# Fitting a nanobody to YhbY

A leucine on a helix of YhbY, a ribosome assembly RNA-binding protein, offers a nonpolar foothold to two loops of the starting nanobody.

Target sequence: MKLIAKQRQFLKGLGHSLKPVIQVGKDGLSESVLSSISKALDDHELIKINVLETADLDRKIAPQLLASAVNAEVVQTLGRKILLFRRNKKKPKIQLPDTPELKDTREK

Starting nanobody: QVQLQESGGGLVQAGGSLRLSCAASGNTSGIIFMGWYRQAPGKEREFVAGIVREVPLYADSVKGRFTISRDNAKNTVYLQMNSLKPEDTAVYYCAASLLTGLRTYWGQGTQVTVSS

Predicted structure:
């Protein structure tokens, strides 16, 4: 799912107060870590992850690696904290702003 | 097993251009990242540019001068290096990472020398 700028900014605001739900440490992006991240995304849609220095992940690519590995979007990166979003199509949790398809606009 | 074969390094004058190529062979279906690192004498290896699936990433020092691209049919990544500076002089290493296990494969390195 590709986020537009307005949705991204909204999610950044929601994510500001979130605590990291998963720490990525020396095990890196193992199958169990990725499964935990995917489950957290199913449960919450928007999660914050802390990538510890011990993870031995290149900081320049780690956010995109994580996002791509779990089919999520990177909403924000701040230091070692990464805010990820993945919509749960079956049970949506977060109402994103902007429902643009209505646009002949003058409907009631 | 993934093997990486690099080409395109050489000597060029400042302001010039080079294009590096890296072809991956072997069991390539699990590759999530392909890209380039470089190491200058006396310095640590540093990230230059790469692609995670379809998303290009660049080090700040090369943005606007270098362009990463990928030919999926050939499992090959290219680094177009323009406006080269003497500080770009380094051995450039191709790297590829698999999705699971975080196994990273490295090429042998190709020397890029930029003279002023």
């Amino acid at each position: 799912m590709k986020l537009i700028a307005k949705q991204r900014q909204f999610l950044k605001g929601l994510g500001h107060s979130l605590k990291p739900v998963i720490q990525v440490g020396k095990d890196g992006l193992s199958e169990s870590v990725l499964s935990s991240i995917s489950k957290a995304l199913d449960d919450h849609e928007l999660i914050k992850i802390n990538v510890l220095e011990t993870a031995d992940l290149d900081r320049k690519i780690a956010p995109q690696l994580l996002a791509s590995a779990v089919n999520a979007e990177v909403v924000q990166t701040l230091g070692r904290k990464i805010l990820l979003f993945r919509r749960n199509k079956k049970k949506p949790k977060i109402q994103l702003p902007d429902t643009p398809e209505l646009k002949d606009t003058r409907e009631k | 097993q993934v093997q990486l074969q690099e080409s395109g390094g050489g000597l060029v004058q400042a302001g010039g251009s080079l294009r590096l190529s890296c072809a991956a062979s072997g069991n390539t279906s699990g590759i999530i990242f392909m890209g380039w690192y470089r190491q200058a004498p006396g310095k640590e290896r540093e990230f230059v540019a790469g692609i995670v699936r379809e998303v290009p990433l660049y080090a700040d020092s090369v943005k606007g001068r270098f362009t990463i691209s990928r030919d999926n049919a050939k499992n090959t990544v290219y680094l177009q290096m323009n406006s080269l500076k003497p500080e770009d002089t380094a051995v450039y290493y191709c790297a590829a990472s698999l999705l699971t296990g975080l196994r990273t494969y490295w090429g042998q390195g190709t020397q890029v020398t930029v003279s002023s």

Every structure and binding effect here is a prediction model's presumably reasonable guess, not a measurement. Each design mutates the parent, the best nanobody so far. Mutated residues always belong to the nanobody.

## Design 1

Problem: Phe33 touches target Ile61, Arg53 hydrogen-bonds to target Ser68's backbone, and Val55 meets target Gln64. What follows from mutating phenylalanine 33 to methionine, arginine 53 to asparagine and valine 55 to tyrosine?

Solution: Predicted affinity decreases sharply. No reliable arrangement of the complex emerges, so contacts cannot identify the culprit.

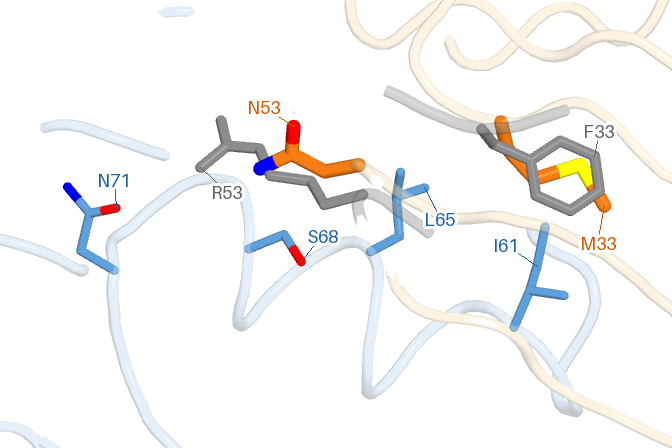
Arginine 53 to asparagine and phenylalanine 33 to methionine (old gray, new orange), with target Ile61, Leu65 and Ser68 (blue). Only one of the repeated predictions is pictured each time, with dashes for its possible hydrogen bonds; the discussion ignores those that don't recur across predictions.

## Design 2

Problem: Ile32 rests on target Leu65, and Val55 on target Gln64. How do isoleucine 32 to valine and valine 55 to glutamine fare?

Solution: The pair is expected to hurt. Both contacts persist, but nanobody Arg53 loses its hydrogen bond, which may explain the cost.

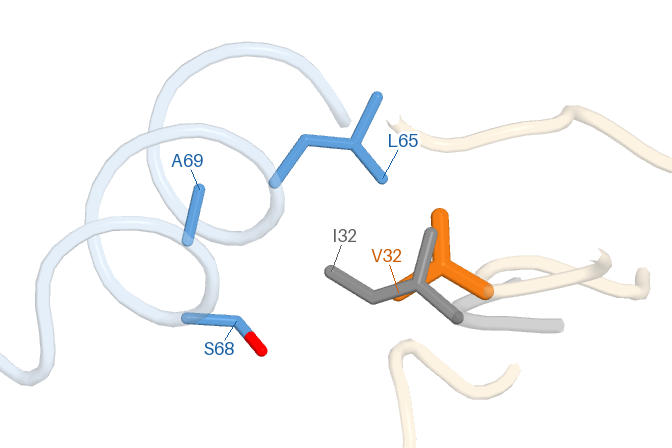
Isoleucine 32 to valine, with target Leu65, Ser68 and Ala69.

## Design 3

Problem: Arg53 bonds to target Ser68, while nanobody Leu57 lies against target Ile61 and Gln64. What about arginine 53 to leucine with leucine 57 to aspartate?

Solution: They are predicted to destabilize the complex greatly, leaving its geometry uncertain. A charge beside nonpolar target Ile61 is plausibly costly.

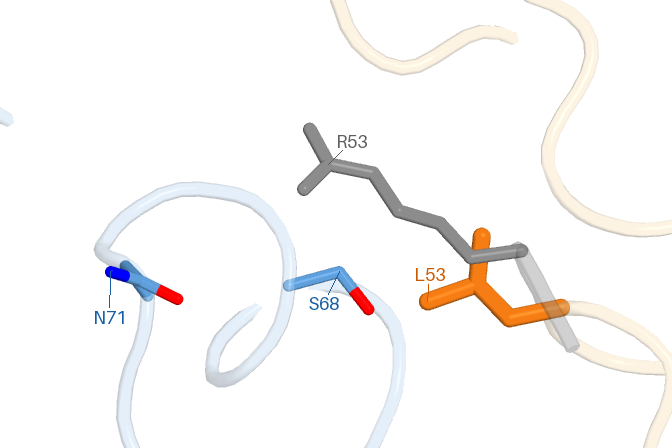
Arginine 53 to leucine, with target Ser68 and Asn71.

## Design 4

Problem: Val52, Arg53 and nanobody Leu57 together cover target Ile61, Gln64, Leu65 and Ser68. What happens on mutating valine 52, arginine 53 and leucine 57 all to threonine?

Solution: Predicted affinity decreases steeply, with no dependable binding mode. Small polar side chains probably cover this helix poorly.

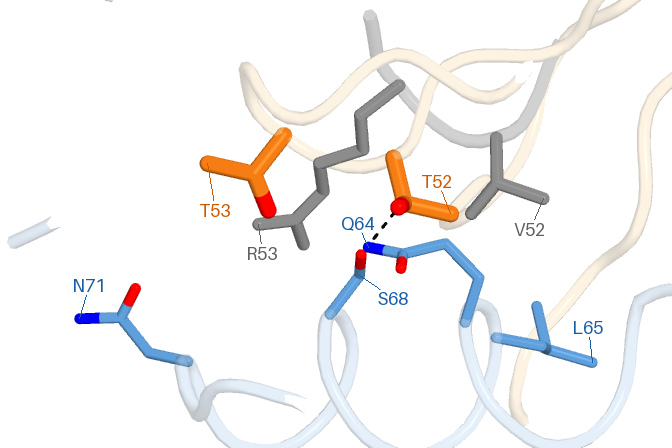
Valine 52 and arginine 53 to threonine, with target Gln64, Leu65 and Ser68.

## Design 5

Problem: Phe33 contacts target Ile61, Val52 target Gln64 and Leu65, and Leu99 target Ala69. What comes of phenylalanine 33 to leucine, valine 52 to alanine and leucine 99 to valine?

Solution: This is expected to hurt badly, and the nanobody cannot be placed reliably. Shrinking three side chains may remove too much nonpolar contact.

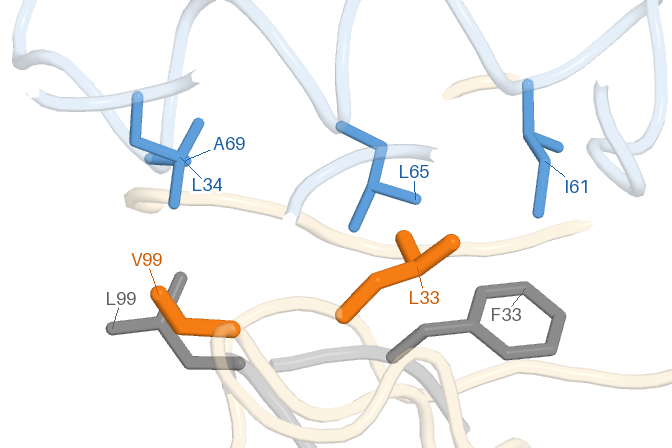
Leucine 99 to valine and phenylalanine 33 to leucine, with target Leu34, Ile61 and Ala69.

## Design 6

Problem: In CDR3, Ser97 has no lasting partner, and Leu102 touches target Gly28 and Leu57. How do serine 97 to tyrosine and leucine 102 to threonine fare?

Solution: Predicted affinity increases, making this the parent. Tyr97 reaches target Leu57 and Leu65, while Thr102 only grazes target Asp27. The ring likely fills a nonpolar gap, though neither mutation is tested alone.

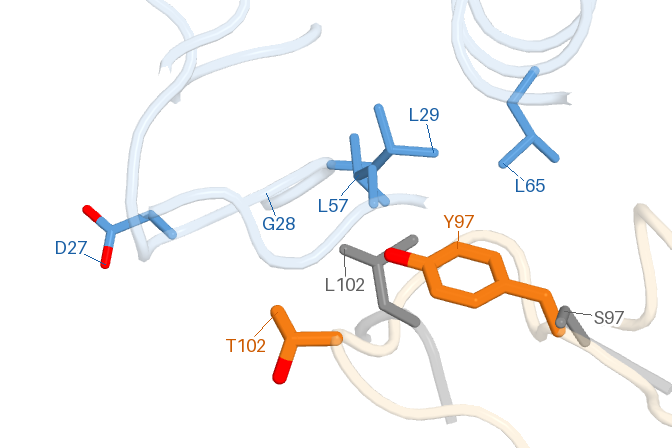
Leucine 102 to threonine and serine 97 to tyrosine, with target Asp27, Leu57 and Leu65.

## Design 7

Problem: Val52 meets target Gln64 and Leu65, Tyr97 meets target Leu57 and Leu65, and Thr100 lacks a consistent contact. What about valine 52 to isoleucine, tyrosine 97 to serine and threonine 100 to tyrosine?

Solution: Predicted affinity is about unchanged, so the parent stays. Ile52 keeps the same partners, Ser97 disengages, and Tyr100 finds target Glu31 and Leu34. One ring's gain may offset the other's loss.

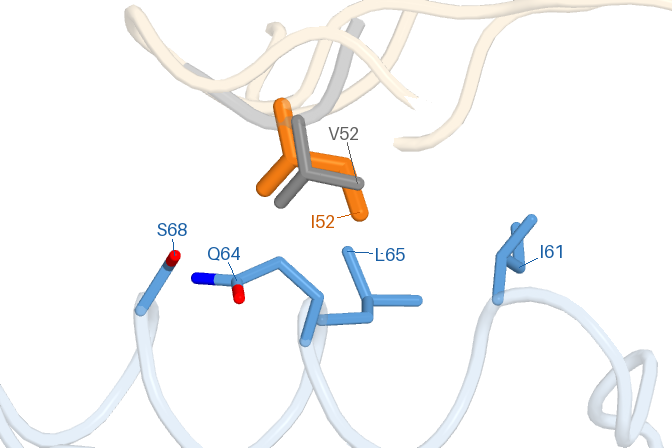
Valine 52 to isoleucine, with target Gln64 and Leu65.

## Design 8

Problem: Arg53 bonds to target Ser68, and Thr100 remains unengaged. What follows from arginine 53 to phenylalanine and threonine 100 to tyrosine?

Solution: The pair is predicted to stabilize the complex and is carried forward. Phe53 covers target Ser68 and Ala69, and Tyr100 lies against target Glu31 and Leu34. The backbones of nanobody Tyr100 and Gly101 hydrogen-bond with that of target Leu29, and nanobody Thr104 bonds to target Asp56. Better seating of CDR3 may contribute, but the credit cannot be divided.

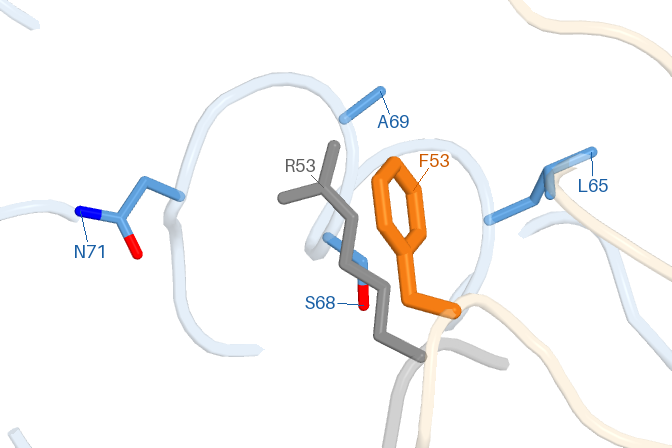
Arginine 53 to phenylalanine, with target Leu65, Ser68 and Ala69.

## Design 9

Problem: Leu99 brushes target Leu34 and Ala69, and Arg103 grazes target Asp56. What do leucine 99 to glycine and arginine 103 to glutamine do?

Solution: Predicted affinity decreases greatly. Neither replacement holds a contact, and nanobody Tyr97 trades target Leu29 and Leu57 for Ile61. The original residues may support the loop's shape, which flexible glycine could loosen.

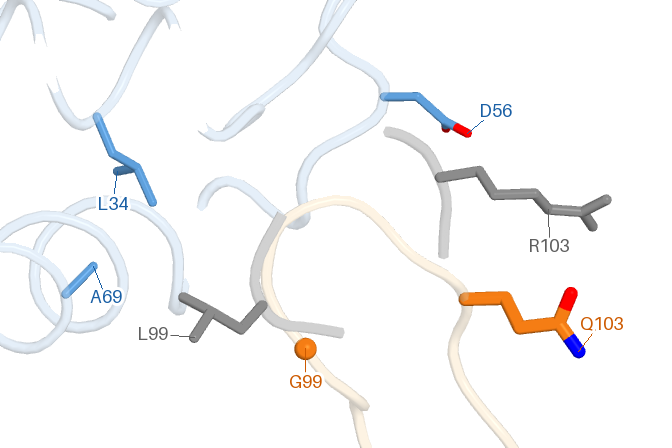
Leucine 99 to glycine and arginine 103 to glutamine, with target Leu34, Asp56 and Ala69.

## Design 10

Problem: Nanobody Leu57 touches target Ile61 and Gln64, while Tyr100 engages target Leu29, Glu31 and Leu34. How do leucine 57 to glutamate and tyrosine 100 to isoleucine fare?

Solution: They are expected to hurt severely, and no trustworthy geometry remains. The new charge, the missing ring or both could be responsible.

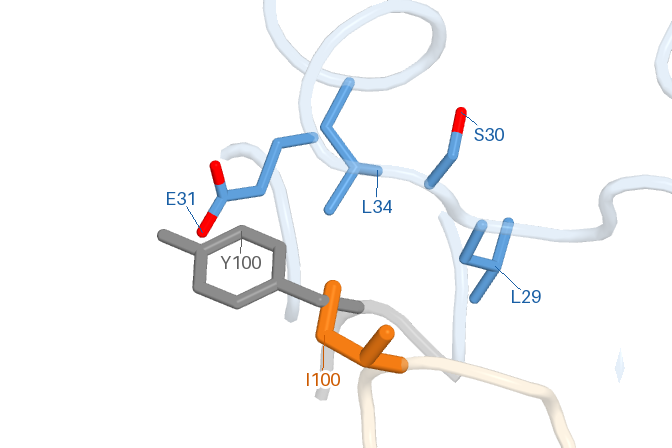
Tyrosine 100 to isoleucine, with target Leu29, Glu31 and Leu34.

## Design 11

Problem: Nanobody Leu57 sits on target Ile61 and Gln64, and Gly101 bonds to target Leu29. What about leucine 57 to lysine with glycine 101 to histidine?

Solution: This is predicted to destabilize the complex strongly. His101 keeps the backbone bond, but Lys57 leaves target Ile61. Either charge may be unwelcome at nanobody position 57, although other mutations always accompany it.

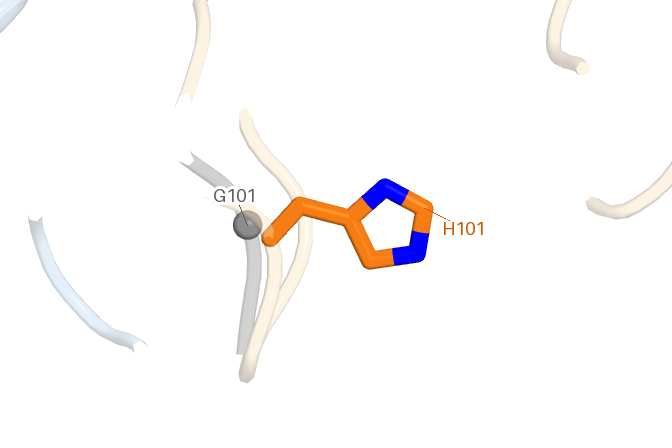
Glycine 101 to histidine, with no target residue near enough to draw.

## Design 12

Problem: Tyr97 nestles among target Leu29, Leu57 and Leu65, and Gly101 bonds to target Leu29. What comes of tyrosine 97 to arginine and glycine 101 to serine?

Solution: Predicted affinity decreases. Arg97 forms a salt bridge with target Asp56, but nanobody residues 101 and 104 lose their hydrogen bonds. The ion pair apparently cannot repay these losses and the abandoned leucines.

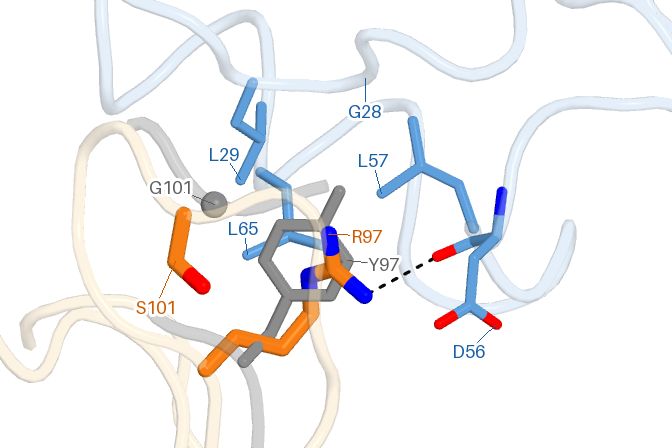
Tyrosine 97 to arginine and glycine 101 to serine, with target Leu29, Asp56, Leu57 and Leu65.

## Design 13

Problem: Tyr97 contacts those three target leucines, Gly101 target Leu29, and Thr102 target Asp27. What follows from tyrosine 97 to asparagine, glycine 101 to serine and threonine 102 to valine?

Solution: The trio is expected to hurt greatly. Asn97 only skims target Leu29 and Ile61, Val102 moves to target Ser30, and the same hydrogen bonds vanish. Asparagine is probably too small and polar to replace the ring.

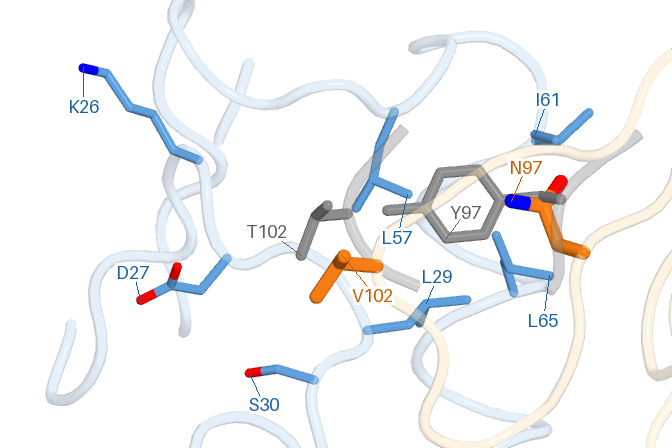
Tyrosine 97 to asparagine and threonine 102 to valine, with target Asp27, Leu29, Ser30 and Ile61.

## Design 14

Problem: Val55 touches target Gln64, and Gly101 bonds to target Leu29. How do valine 55 to threonine and glycine 101 to serine fare?

Solution: They are predicted to destabilize the complex. Both interactions survive and nanobody Tyr97 even gains a hydrogen bond, so the contacts leave this unexplained.

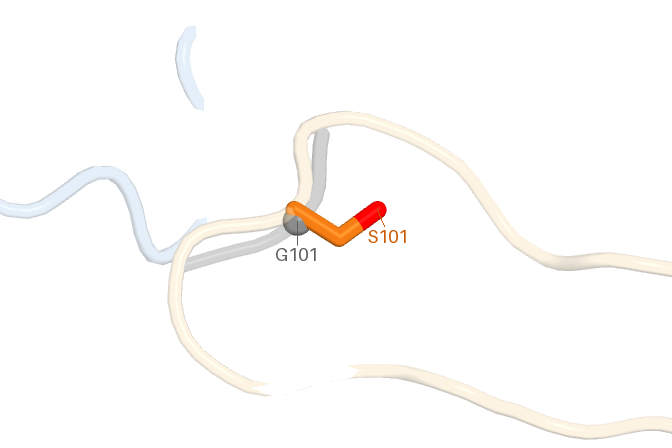
Glycine 101 to serine, with no target residue near enough to draw.

## Design 15

Problem: Ile31 has no regular partner, Ile32 meets target Leu65, and Val55 meets target Gln64. What about isoleucine 31 to leucine, isoleucine 32 to valine and valine 55 to leucine?

Solution: Predicted affinity increases, and all three are kept. Their partners are unchanged, but nanobody Phe53 gains target Leu65 while nanobody Leu57 releases target Ile61. Val32 also appears in design 2, hinting that position 55 prefers leucine to glutamine, though the backgrounds differ.

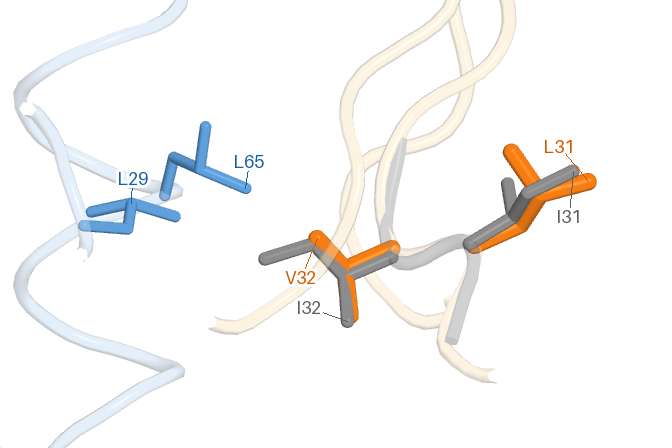
Isoleucine 32 to valine and isoleucine 31 to leucine, with target Leu29 and Leu65.

## Design 16

Problem: Tyr97 contacts target Leu29, Leu57 and Leu65, and Tyr100 covers target Glu31 and Leu34. What do tyrosine 97 to lysine and tyrosine 100 to arginine do?

Solution: Predicted affinity decreases sharply. Lys97 bonds to target Asp56's backbone but keeps only Leu57 of the three leucines. Arg100 loses target Leu34, and nanobody Gly101 loses its backbone bond. Despite nearby acids, this surface seems to prefer rings to positive charges.

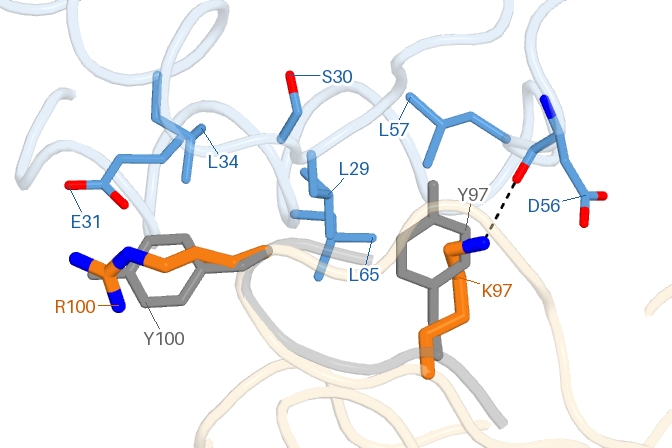
Tyrosine 100 to arginine and tyrosine 97 to lysine, with target Glu31, Leu34, Asp56 and Leu57.

## What this target wants

Design 15 is the best overall, inheriting the mutations of designs 6 and 8, with predicted affinity far above the start.

Final nanobody: QVQLQESGGGLVQAGGSLRLSCAASGNTSGLVFMGWYRQAPGKEREFVAGIVFELPLYADSVKGRFTISRDNAKNTVYLQMNSLKPEDTAVYYCAAYLLYGTRTYWGQGTQVTVSS

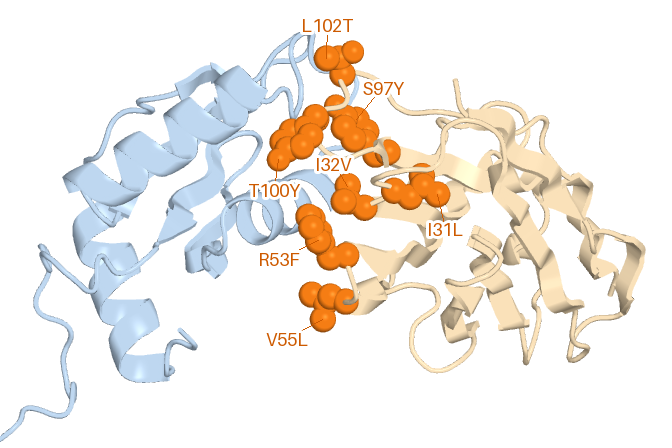
The final complex, target pale blue and nanobody pale orange, with mutated side chains as orange spheres.

The predictions favor aromatic side chains at three nanobody positions: Tyr97 among target Leu29, Leu57 and Leu65, Tyr100 against target Glu31 and Leu34, and Phe53 over target Leu65, Ser68 and Ala69. Nonpolar nanobody residues 32, 33, 47, 52 and 55 cover the target helix around Ile61, Gln64 and Leu65. Hydrogen bonds link CDR3 to target Leu29 and Asp56, and framework Tyr37 to target Asp58.

The predictions also favor keeping nanobody Leu99 and Gly101, and avoiding charges at 57, 97 and 100 or polar replacements at 52 and 55. Because mutations always come in groups, each single-position preference remains an inference.